# Side-chain mutations in a minibinder against a ThuA-like protein

This site on a ThuA-like domain-containing protein from Paenibacillaceae posed a problem of mixed chemistry. Small nonpolar and aromatic side chains lay among charges, hydroxyls and exposed backbone. A binder had to cover the greasy parts while compensating polar groups for any water it displaced.

Structures and outcomes alike were computed, with nothing measured in a laboratory.

Target sequence: MNTKKKSLLLGDYTHPKFHPLQGVDAQISHILNDVMSVQCSENKNMLLAENIKHFDLCICYIDLWDEKISRQQAAGLLSYVSQGGGLLVLHNGISIGNRRHEMAQLLGGRFIGHPAIQPLSFRVSEGQHAITGGIESFELDEEPFQFQFDPFTEKAVLLEYKQGDEWHPAAWKHNYGLGRVAYLMPGHHEPSFLHPQVRKLILQAAKYAAHLPV

Starting binder sequence: VDDDDERGPKTPRQRRVMEIFFEVLASSFDILDDNDDDFDDSGENGEKKKKVLMLLHILYQLLNQ

The predicted pose of the binder on its target:
Amino acid sequence: MNTKKKSLLLGDYTHPKFHPLQGVDAQISHILNDVMSVQCSENKNMLLAENIKHFDLCICYIDLWDEKISRQQAAGLLSYVSQGGGLLVLHNGISIGNRRHEMAQLLGGRFIGHPAIQPLSFRVSEGQHAITGGIESFELDEEPFQFQFDPFTEKAVLLEYKQGDEWHPAAWKHNYGLGRVAYLMPGHHEPSFLHPQVRKLILQAAKYAAHLPV
Amino acid sequence: VDDDDERGPKTPRQRRVMEIFFEVLASSFDILDDNDDDFDDSGENGEKKKKVLMLLHILYQLLNQ
């Protein structure tokens, strides 16, 4: 019998600024319960090569708006994903690239700002992808993140949110070396993780990034 | 069969590309670690960062081929 896949969920417990992992950790663990175990940590040294290599998926939910990970932590994550490791970045986890350009390249883009949290309409982008299979349009209170995309990344936009008369990216995926990277903007707070469409997106994105059948 | 758990480069070419990738990354951290103001793409340091990021991109795209 195959061993169950393992995921690392990295976030803030002790001194969260904006996005505490407490509560969100239980929701993510429940979403993934049938397909992979979830090991939660606030220790950024889990990104070191000797640690991260033991996981089939890294899920990033850390606030790093004012700081950056060390060279060794960045190298660990880059080596992991480039060698086939999966990376799923949720909402605020994009901040890992705010102070490290190579992390922004790994993600495919960087955060540049947002209007206030507000009710947003979400739709699946055109084109078929396993991550969005069976996903319907939905409404959710979220921060409408604005992004600057890496000019070299060939990304596929998966989900869009509406602001005014325009649709903006809310999720995408791309390959980094042999690995798979997906970003999902929904996830500001625990209520976002209770939404049925968001839960399905997280499950399907996690499976995709971990090289599991979706 | 559990071979879908196997990660990493699978061919001699992929292994060589990955080795070059890590050497470029390690030798470039002084450039990549430069301060937050380096998101300005107009200075000499901005140009060096763009060149490093382009080279890393080329290398990891070669792994997909």
């Amino acid at each position: 019998m195959n061993t169950k896949k393992k995921s690392l969920l990295l976030g803030d417990y002790t001194h969260p600024k904006f996005h505490p992992l407490q509560g969100v950790d239980a929701q993510i663990s429940h979403i993934l319960n049938d397909v992979m175990s979830v090991q939660c940590s606030e220790n950024k040294n889990m990104l070191l090569a000797e640690n991260i290599k033991h996981f089939d998926l890294c899920i990033c939910y850390i606030d790093l708006w004012d700081e950056k990970i060390s060279r060794q932590q960045a190298a660990g994550l880059l080596s992991y994903v480039s060698q086939g490791g999966g990376l799923l970045v949720l909402h605020n986890g994009i901040s890992i690239g705010n102070r490290r350009h190579e992390m922004a390249q790994l993600l495919g883009g960087r955060f540049i700002g947002h209007p206030a949290i507000q009710p947003l309409s979400f739709r699946v982008s055109e084109g078929q992808h396993a991550i969005t299979g069976g996903i319907e349009s939905f409404e959710l209170d979220e921060e409408p993140f604005q992004f600057q995309f890496d000019p070299f990344t060939e990304k596929a936009v998966l989900l869009e949110y509406k602001q005014g008369d325009e649709w903006h990216p809310a999720a995408w995926k791309h390959n980094y070396g042999l690995g798979r990277v997906a970003y999902l903007m929904p996830g500001h707070h625990e209520p976002s993780f209770l939404h049925p469409q968001v839960r399905k997106l997280i499950l399907q994105a996690a499976k995709y990034a971990a090289h599991l059948p979706v | 069969v559990d071979d879908d758990d196997e990660r990493g480069p699978k061919t001699p070419r992929q292994r060589r590309v990955m080795e070059i990738f890590f050497e470029v990354l390690a030798s470039s951290f002084d450039i990549l670690d430069d301060n937050d103001d380096d998101f300005d793409d107009s200075g000499e340091n901005g140009e060096k960062k763009k060149k490093v990021l382009m080279l890393l991109h080329i290398l990891y795209q070669l792994l997909n081929q």

The 65-residue minibinder met the target through two helices and their neighboring loops. Each design was made from, and compared with, the best one so far, called the parent. All mutations were in the binder.

## L53I

Leu53, in helix 2, rested against the target's His101, Glu102 and Gln105, and its backbone hydrogen-bonded to that glutamine. With L53I on the binder, predicted affinity fell far below the parent's. The complex could not be modelled with confidence, leaving no new contacts to inspect. Isoleucine is as large and as greasy as leucine but branches closer to the backbone, so shape probably mattered here. The parent was kept.

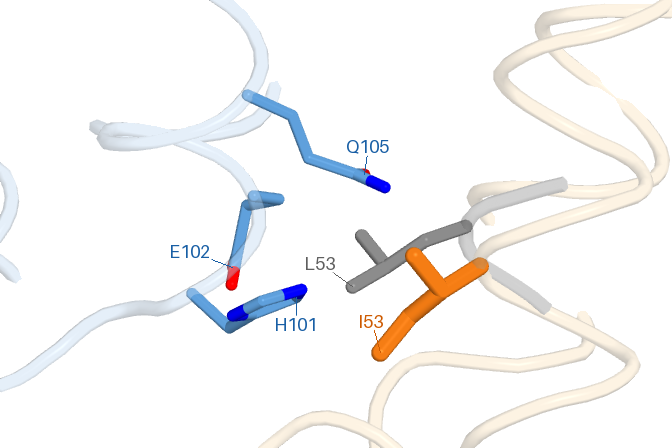
L53I beside the target's His101, Glu102 and Gln105, with the old side chain gray, the new one orange and target residues blue. Each close-up shows one of several predicted models, with close polar atoms joined by dashes; some don't hold up in repeat predictions, and the text doesn't count them.

## D41L

Asp41, in the loop between the helices, had no consistent contact with the target. Against the parent, D41L won on predicted binding. The new leucine lay against the target's His101, suggesting that a nonpolar side chain could cover a ring that the strongly hydrated aspartate had left alone. This design became the parent.

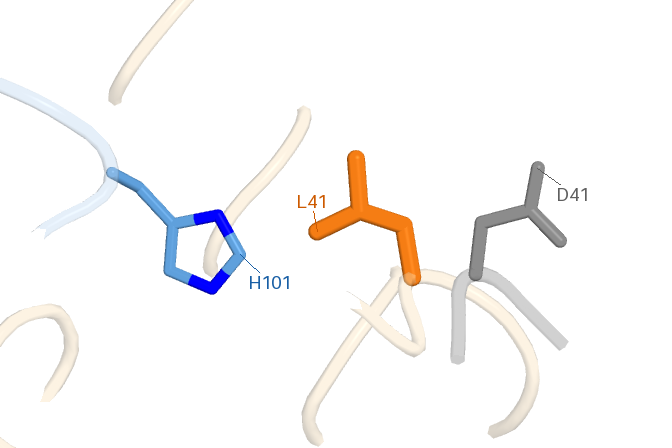
D41L beside the target's His101.

## L63R

Leu63, late in helix 2, sat against Gly177 and Leu178 in a target loop. The computed outcome of L63R was a large loss of binding. No reliable placement emerged for the binder. Glycine lets a neighbor approach closely and leucine offers only hydrocarbon, so a long, charged arginine was probably a poor match. Leu63 stayed.

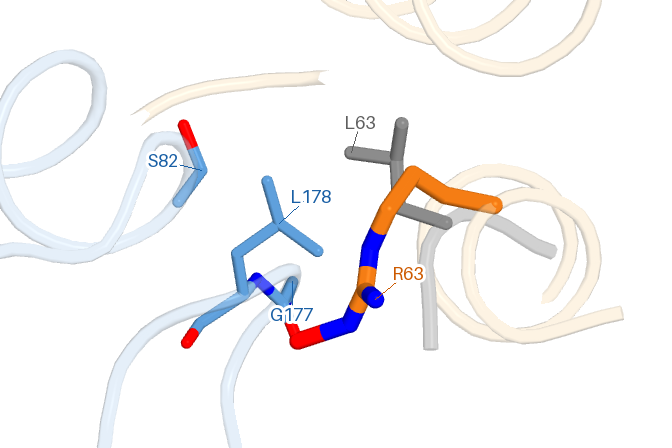
L63R with the target's Ser82, Gly177 and Leu178.

## D30W and L53H

Asp30, in helix 1, formed a salt bridge with the target's Arg71, while Leu53 touched the target's His101, Glu102 and Gln105. Together, D30W and L53H were predicted to be strongly unfavorable for binding. The modelled arrangement was too uncertain to interpret. The earlier sensitivity of position 53 made histidine a suspect, but removing the aspartate's charge could also have contributed. Neither mutation was kept.

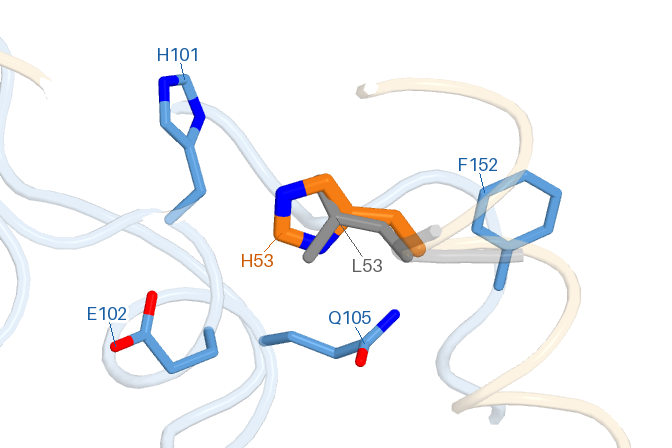
L53H, with the variant laid onto the parent's pose, beside the target's His101, Glu102, Gln105 and Phe152.

## D2F and M54I

Asp2, in the N-terminal loop, had no regular target partner, whereas Met54 in helix 2 leaned on the target's Phe152. Judged against the parent, the modelled hold of the design with D2F and M54I was neither firmer nor looser. Phe2 found no partner either, and Ile54 still met Phe152, so a different hydrophobic side chain apparently sufficed. Elsewhere, the binder's Phe21 reached the target's Ser82, and its Phe39 left the target's Asn98. The parent was unchanged.

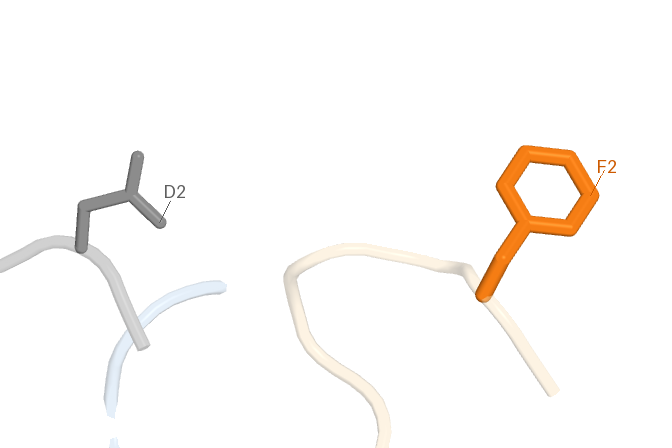
D2F, with the old binder laid onto the new pose and no target residue close enough to draw.

## D3T

Asp3, also in the N-terminal loop, made no lasting contact with the target. With D3T, predicted binding held steady. Threonine was equally unengaged, which probably explained why losing the charge mattered so little. The mutation was not carried forward.

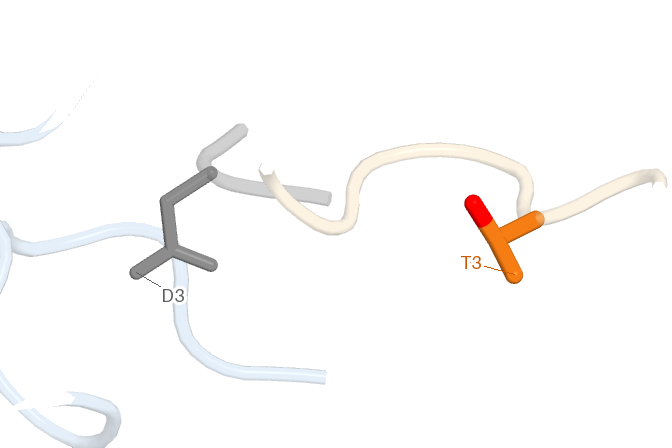
D3T, with the old binder laid onto the new pose and no target residue near enough to show.

## D33Q

Asp33, in helix 1, lay against the target's Arg71 and formed salt bridges with it and with Arg100. Its backbone also hydrogen-bonded to the target's Lys68. With D33Q on the binder, computed affinity dropped sharply relative to the parent. No trustworthy complex resulted. Glutamine can form hydrogen bonds but cannot offset the charge of two arginines, so the missing carboxylate was the likely cause. Asp33 was retained.

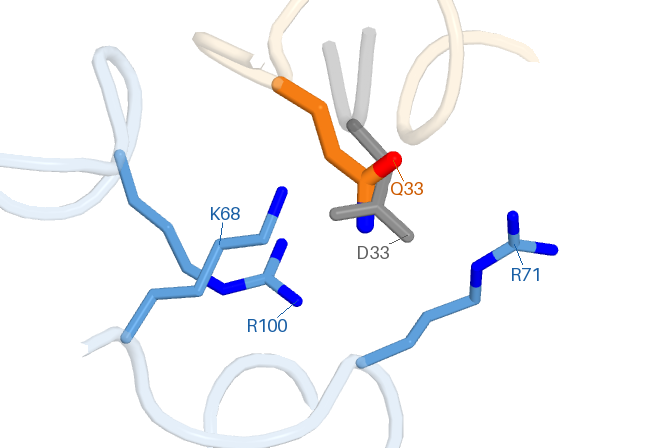
D33Q with the target's Lys68, Arg71 and Arg100.

## F39S

Phe39, in the connecting loop, touched the target's Asn98, His101, Ala104 and Arg110. Against the parent, F39S lost on predicted binding. Serine only grazed the target's His101, and the binder's Lys49 lost contact with that histidine, although Phe21 picked up the target's Ser82. A small hydroxyl side chain presumably could not cover the surface that the broad ring had. The parent stood.

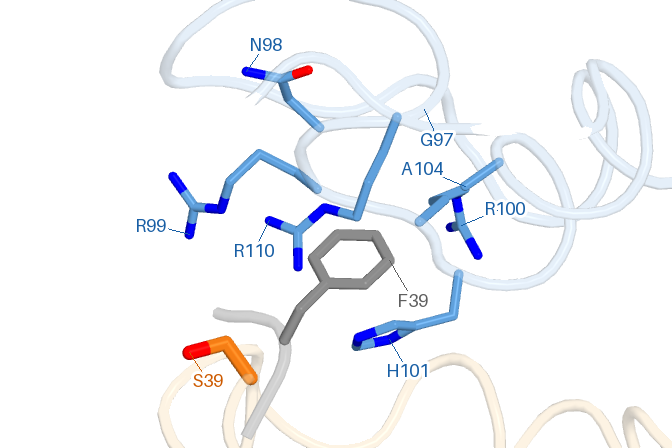
F39S among the target's Gly97, Asn98, Arg99, Arg100, His101, Ala104 and Arg110.

## M18L

Met18, in helix 1, lay across the target's Ser82 and Gln83. M18L was neutral for predicted binding. Leucine kept both contacts, while the binder's Pro9 and Phe21 reached the target's Leu178 and Ser82, respectively. A side chain of similar bulk seemed to do the same job, and the added contacts brought no evident benefit. Met18 stayed.

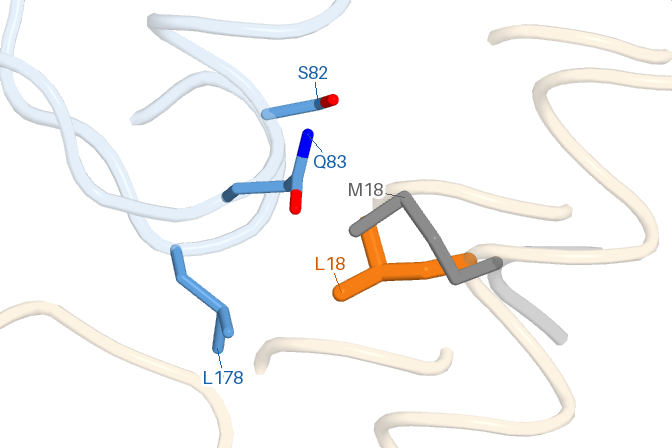
M18L beside the target's Ser82, Gln83 and Leu178.

## F21S

Phe21, in helix 1, pressed against Tyr176 on a target strand. Judged against the parent, the modelled hold of the F21S design was far looser. The binder could no longer be placed with confidence. Two aromatic rings in contact bury considerable nonpolar surface, and serine probably left a gap there. The mutation was dropped.

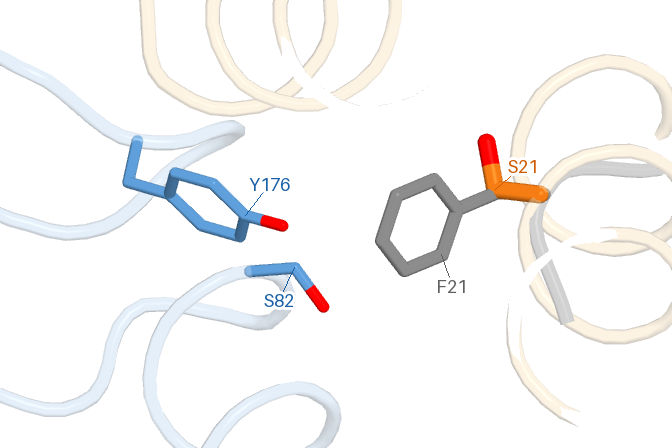
F21S, with the variant laid onto the parent's pose, beside the target's Ser82 and Tyr176.

## R7L and M18H

Arg7, in the N-terminal loop, made a salt bridge with the target's Asp56, hydrogen-bonded to the target backbone at Lys53 and Phe55, and touched its Gly84. Met18 met the target's Ser82 and Gln83. With R7L and M18H, the design's predicted hold was about as firm as the parent's. Leu7 kept only the Gly84 contact, and His18 only the Gln83 contact. These losses did not explain the tie, though exposed polar bonds may add little when water can replace them. Neither mutation was kept.

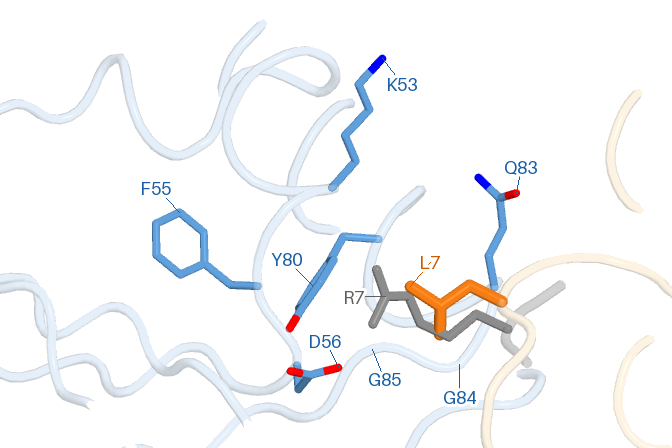
R7L with the target's Lys53, Phe55, Asp56, Tyr80, Gln83, Gly84 and Gly85.

## Q61K and N64Q

Near the end of helix 2, Gln61 had no stable partner and Asn64 only brushed the target's Asn175 and Gly177. With Q61K and N64Q, predicted binding improved greatly. Lys61 formed a salt bridge with the target's Glu154. Gln64 settled against the target's Gly177 and hydrogen-bonded to the backbone there and at Asn175, plausibly because its extra methylene extended its reach. The binder's His57 lost a hydrogen bond to the target backbone at Phe152. Either mutation, or both, could have driven the gain, and both joined D41L in the new parent.

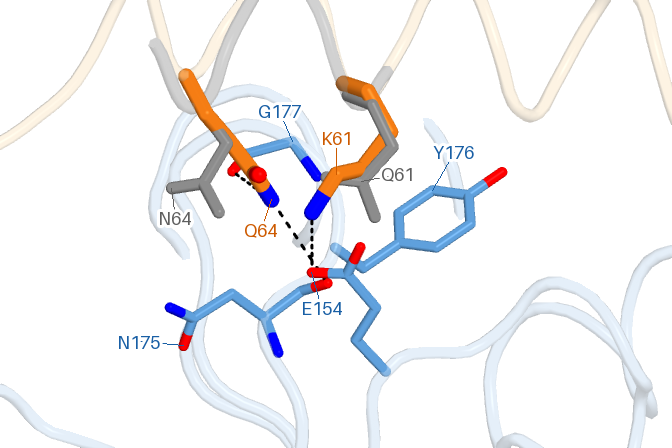
Q61K and N64Q with the target's Glu154, Asn175, Tyr176 and Gly177.

## F22E

Phe22, in helix 1, rested on the target's Ser79. With F22E on the binder, predicted affinity increased relative to the parent. Glu22 hydrogen-bonded to that serine, whose hydroxyl probably suited a carboxylate better than a ring. The binder's Pro9, Met18 and Phe21 gained contacts with the target's Gln83, Ser79 and Leu78, respectively. Its Asp33 no longer packed against the target's Arg71, but kept the salt bridge and sat farther from the target's like-charged Glu102, which may also have helped. This design became the parent.

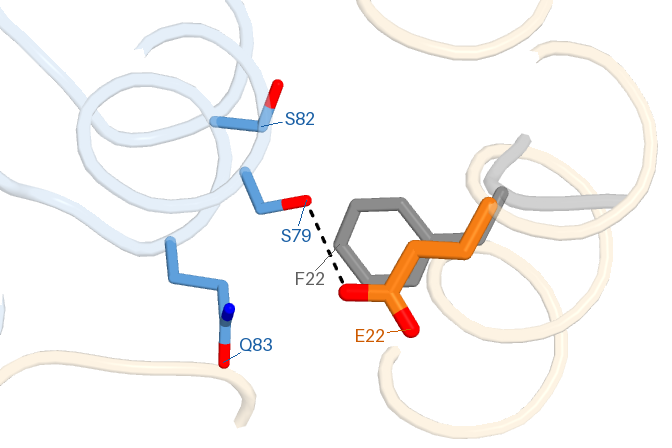
F22E beside the target's Ser79, Ser82 and Gln83.

## D33W

Asp33 still paired with the target's Arg71 and Arg100 and bonded through its backbone to the target's Lys68. Against the parent, D33W lost on computed binding. Tryptophan spread over those residues and the target's Ser70, and the backbone of the binder's Asp34 now bonded to Lys68. The binder's Pro9, Met18 and Phe29 lost contact with the target's Gln83, Ser79 and Ala74, respectively. Packing may have partly offset the missing charge, since glutamine had cost more, though in a different parent. Asp33 stayed.

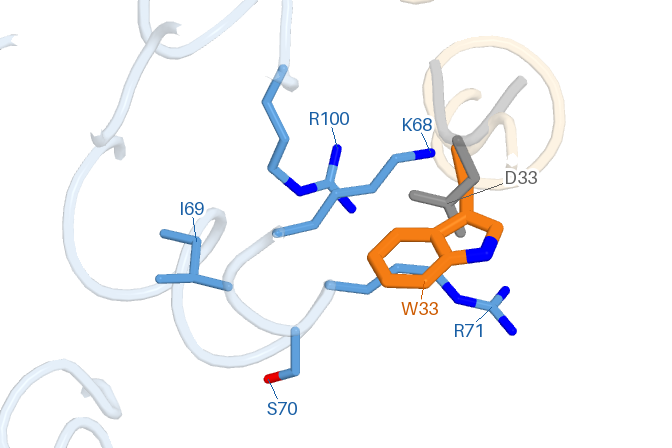
D33W with the target's Lys68, Ile69, Ser70, Arg71 and Arg100.

## L32D and M54R

Leu32, in helix 1, touched the target's Glu102, and Met54 touched the target's Phe152. The predicted outcome of L32D with M54R was a loss of binding. Asp32 only skimmed the target's Lys68 and Arg100, and Arg54 had no steady partner. The binder's Asp38 gained a salt bridge with the target's Lys68 and contact with its Arg99, but Asp33 lost its bridge to the target's Arg100 and Phe29 left the target's Ala74. Lost nonpolar packing at either position, or the rearranged charges, could have been responsible. Neither mutation was kept.

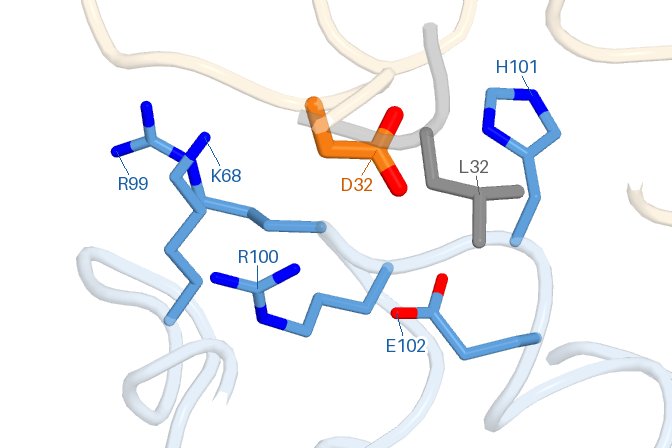
L32D among the target's Lys68, Arg99, Arg100, His101 and Glu102.

## N35D

Asn35, in the connecting loop, made glancing contact with the target's Lys68 and Arg99. N35D was predicted to be neutral for binding. Asp35 merely grazed Lys68 and formed no salt bridge, so the added charge was probably too loosely placed to help. The binder's Asp33 regained packing with the target's Arg71, while Arg7 lost its bond to the target's Lys53 and Phe29 its contact with the target's Ala74. The parent was kept.

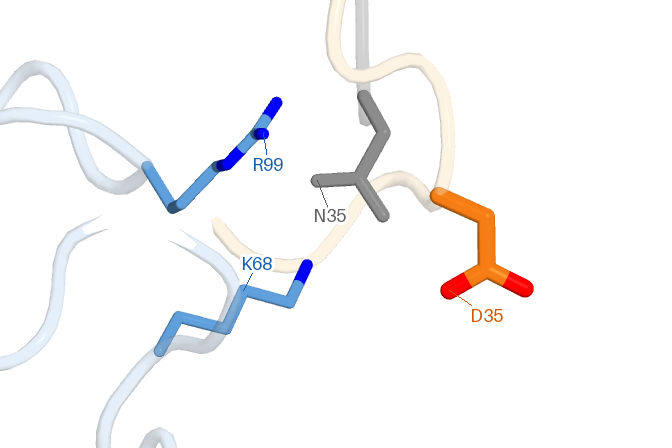
N35D beside the target's Lys68 and Arg99.

## D41L, Q61K, N64Q and F22E together

The best design overall carried these four mutations and was predicted to bind far better than the start.

Its sequence: VDDDDERGPKTPRQRRVMEIFEEVLASSFDILDDNDDDFDLSGENGEKKKKVLMLLHILYKLLQQ

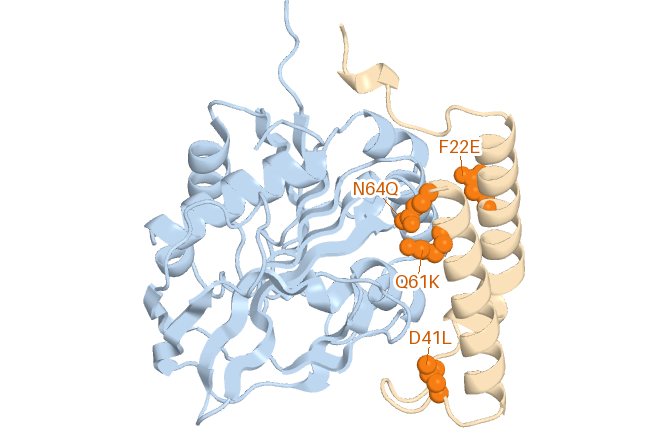
The whole final complex, with the target pale blue, the binder pale orange and the side chains that differ from the start as orange spheres.

The predictions favored a nonpolar foundation on the binder: an aromatic ring at position 21 against the target's Tyr176, leucine at 53 against its His101, Glu102 and Gln105, and leucine at 63 against its Gly177 and Leu178. The binder's loop added bulky hydrophobic side chains, with Phe39 on the target's Arg110 and Leu41 on its His101.

Around that foundation, they favored polar groups with specific partners: aspartate at 33 for the target's Arg71 and Arg100, and glutamate at 22 for its Ser79. Lysine at 61 and glutamine at 64, tested only as a pair, served the target's Glu154 and nearby backbone. Binder positions 2, 3, 7, 18 and 35 tolerated the mutations tried, and 54 accepted isoleucine.

The predictions argued against shrinking Phe21 or Phe39 to serine, reshaping Leu53, placing arginine at 63, removing the charge at 33, or charging positions 32 and 54 together.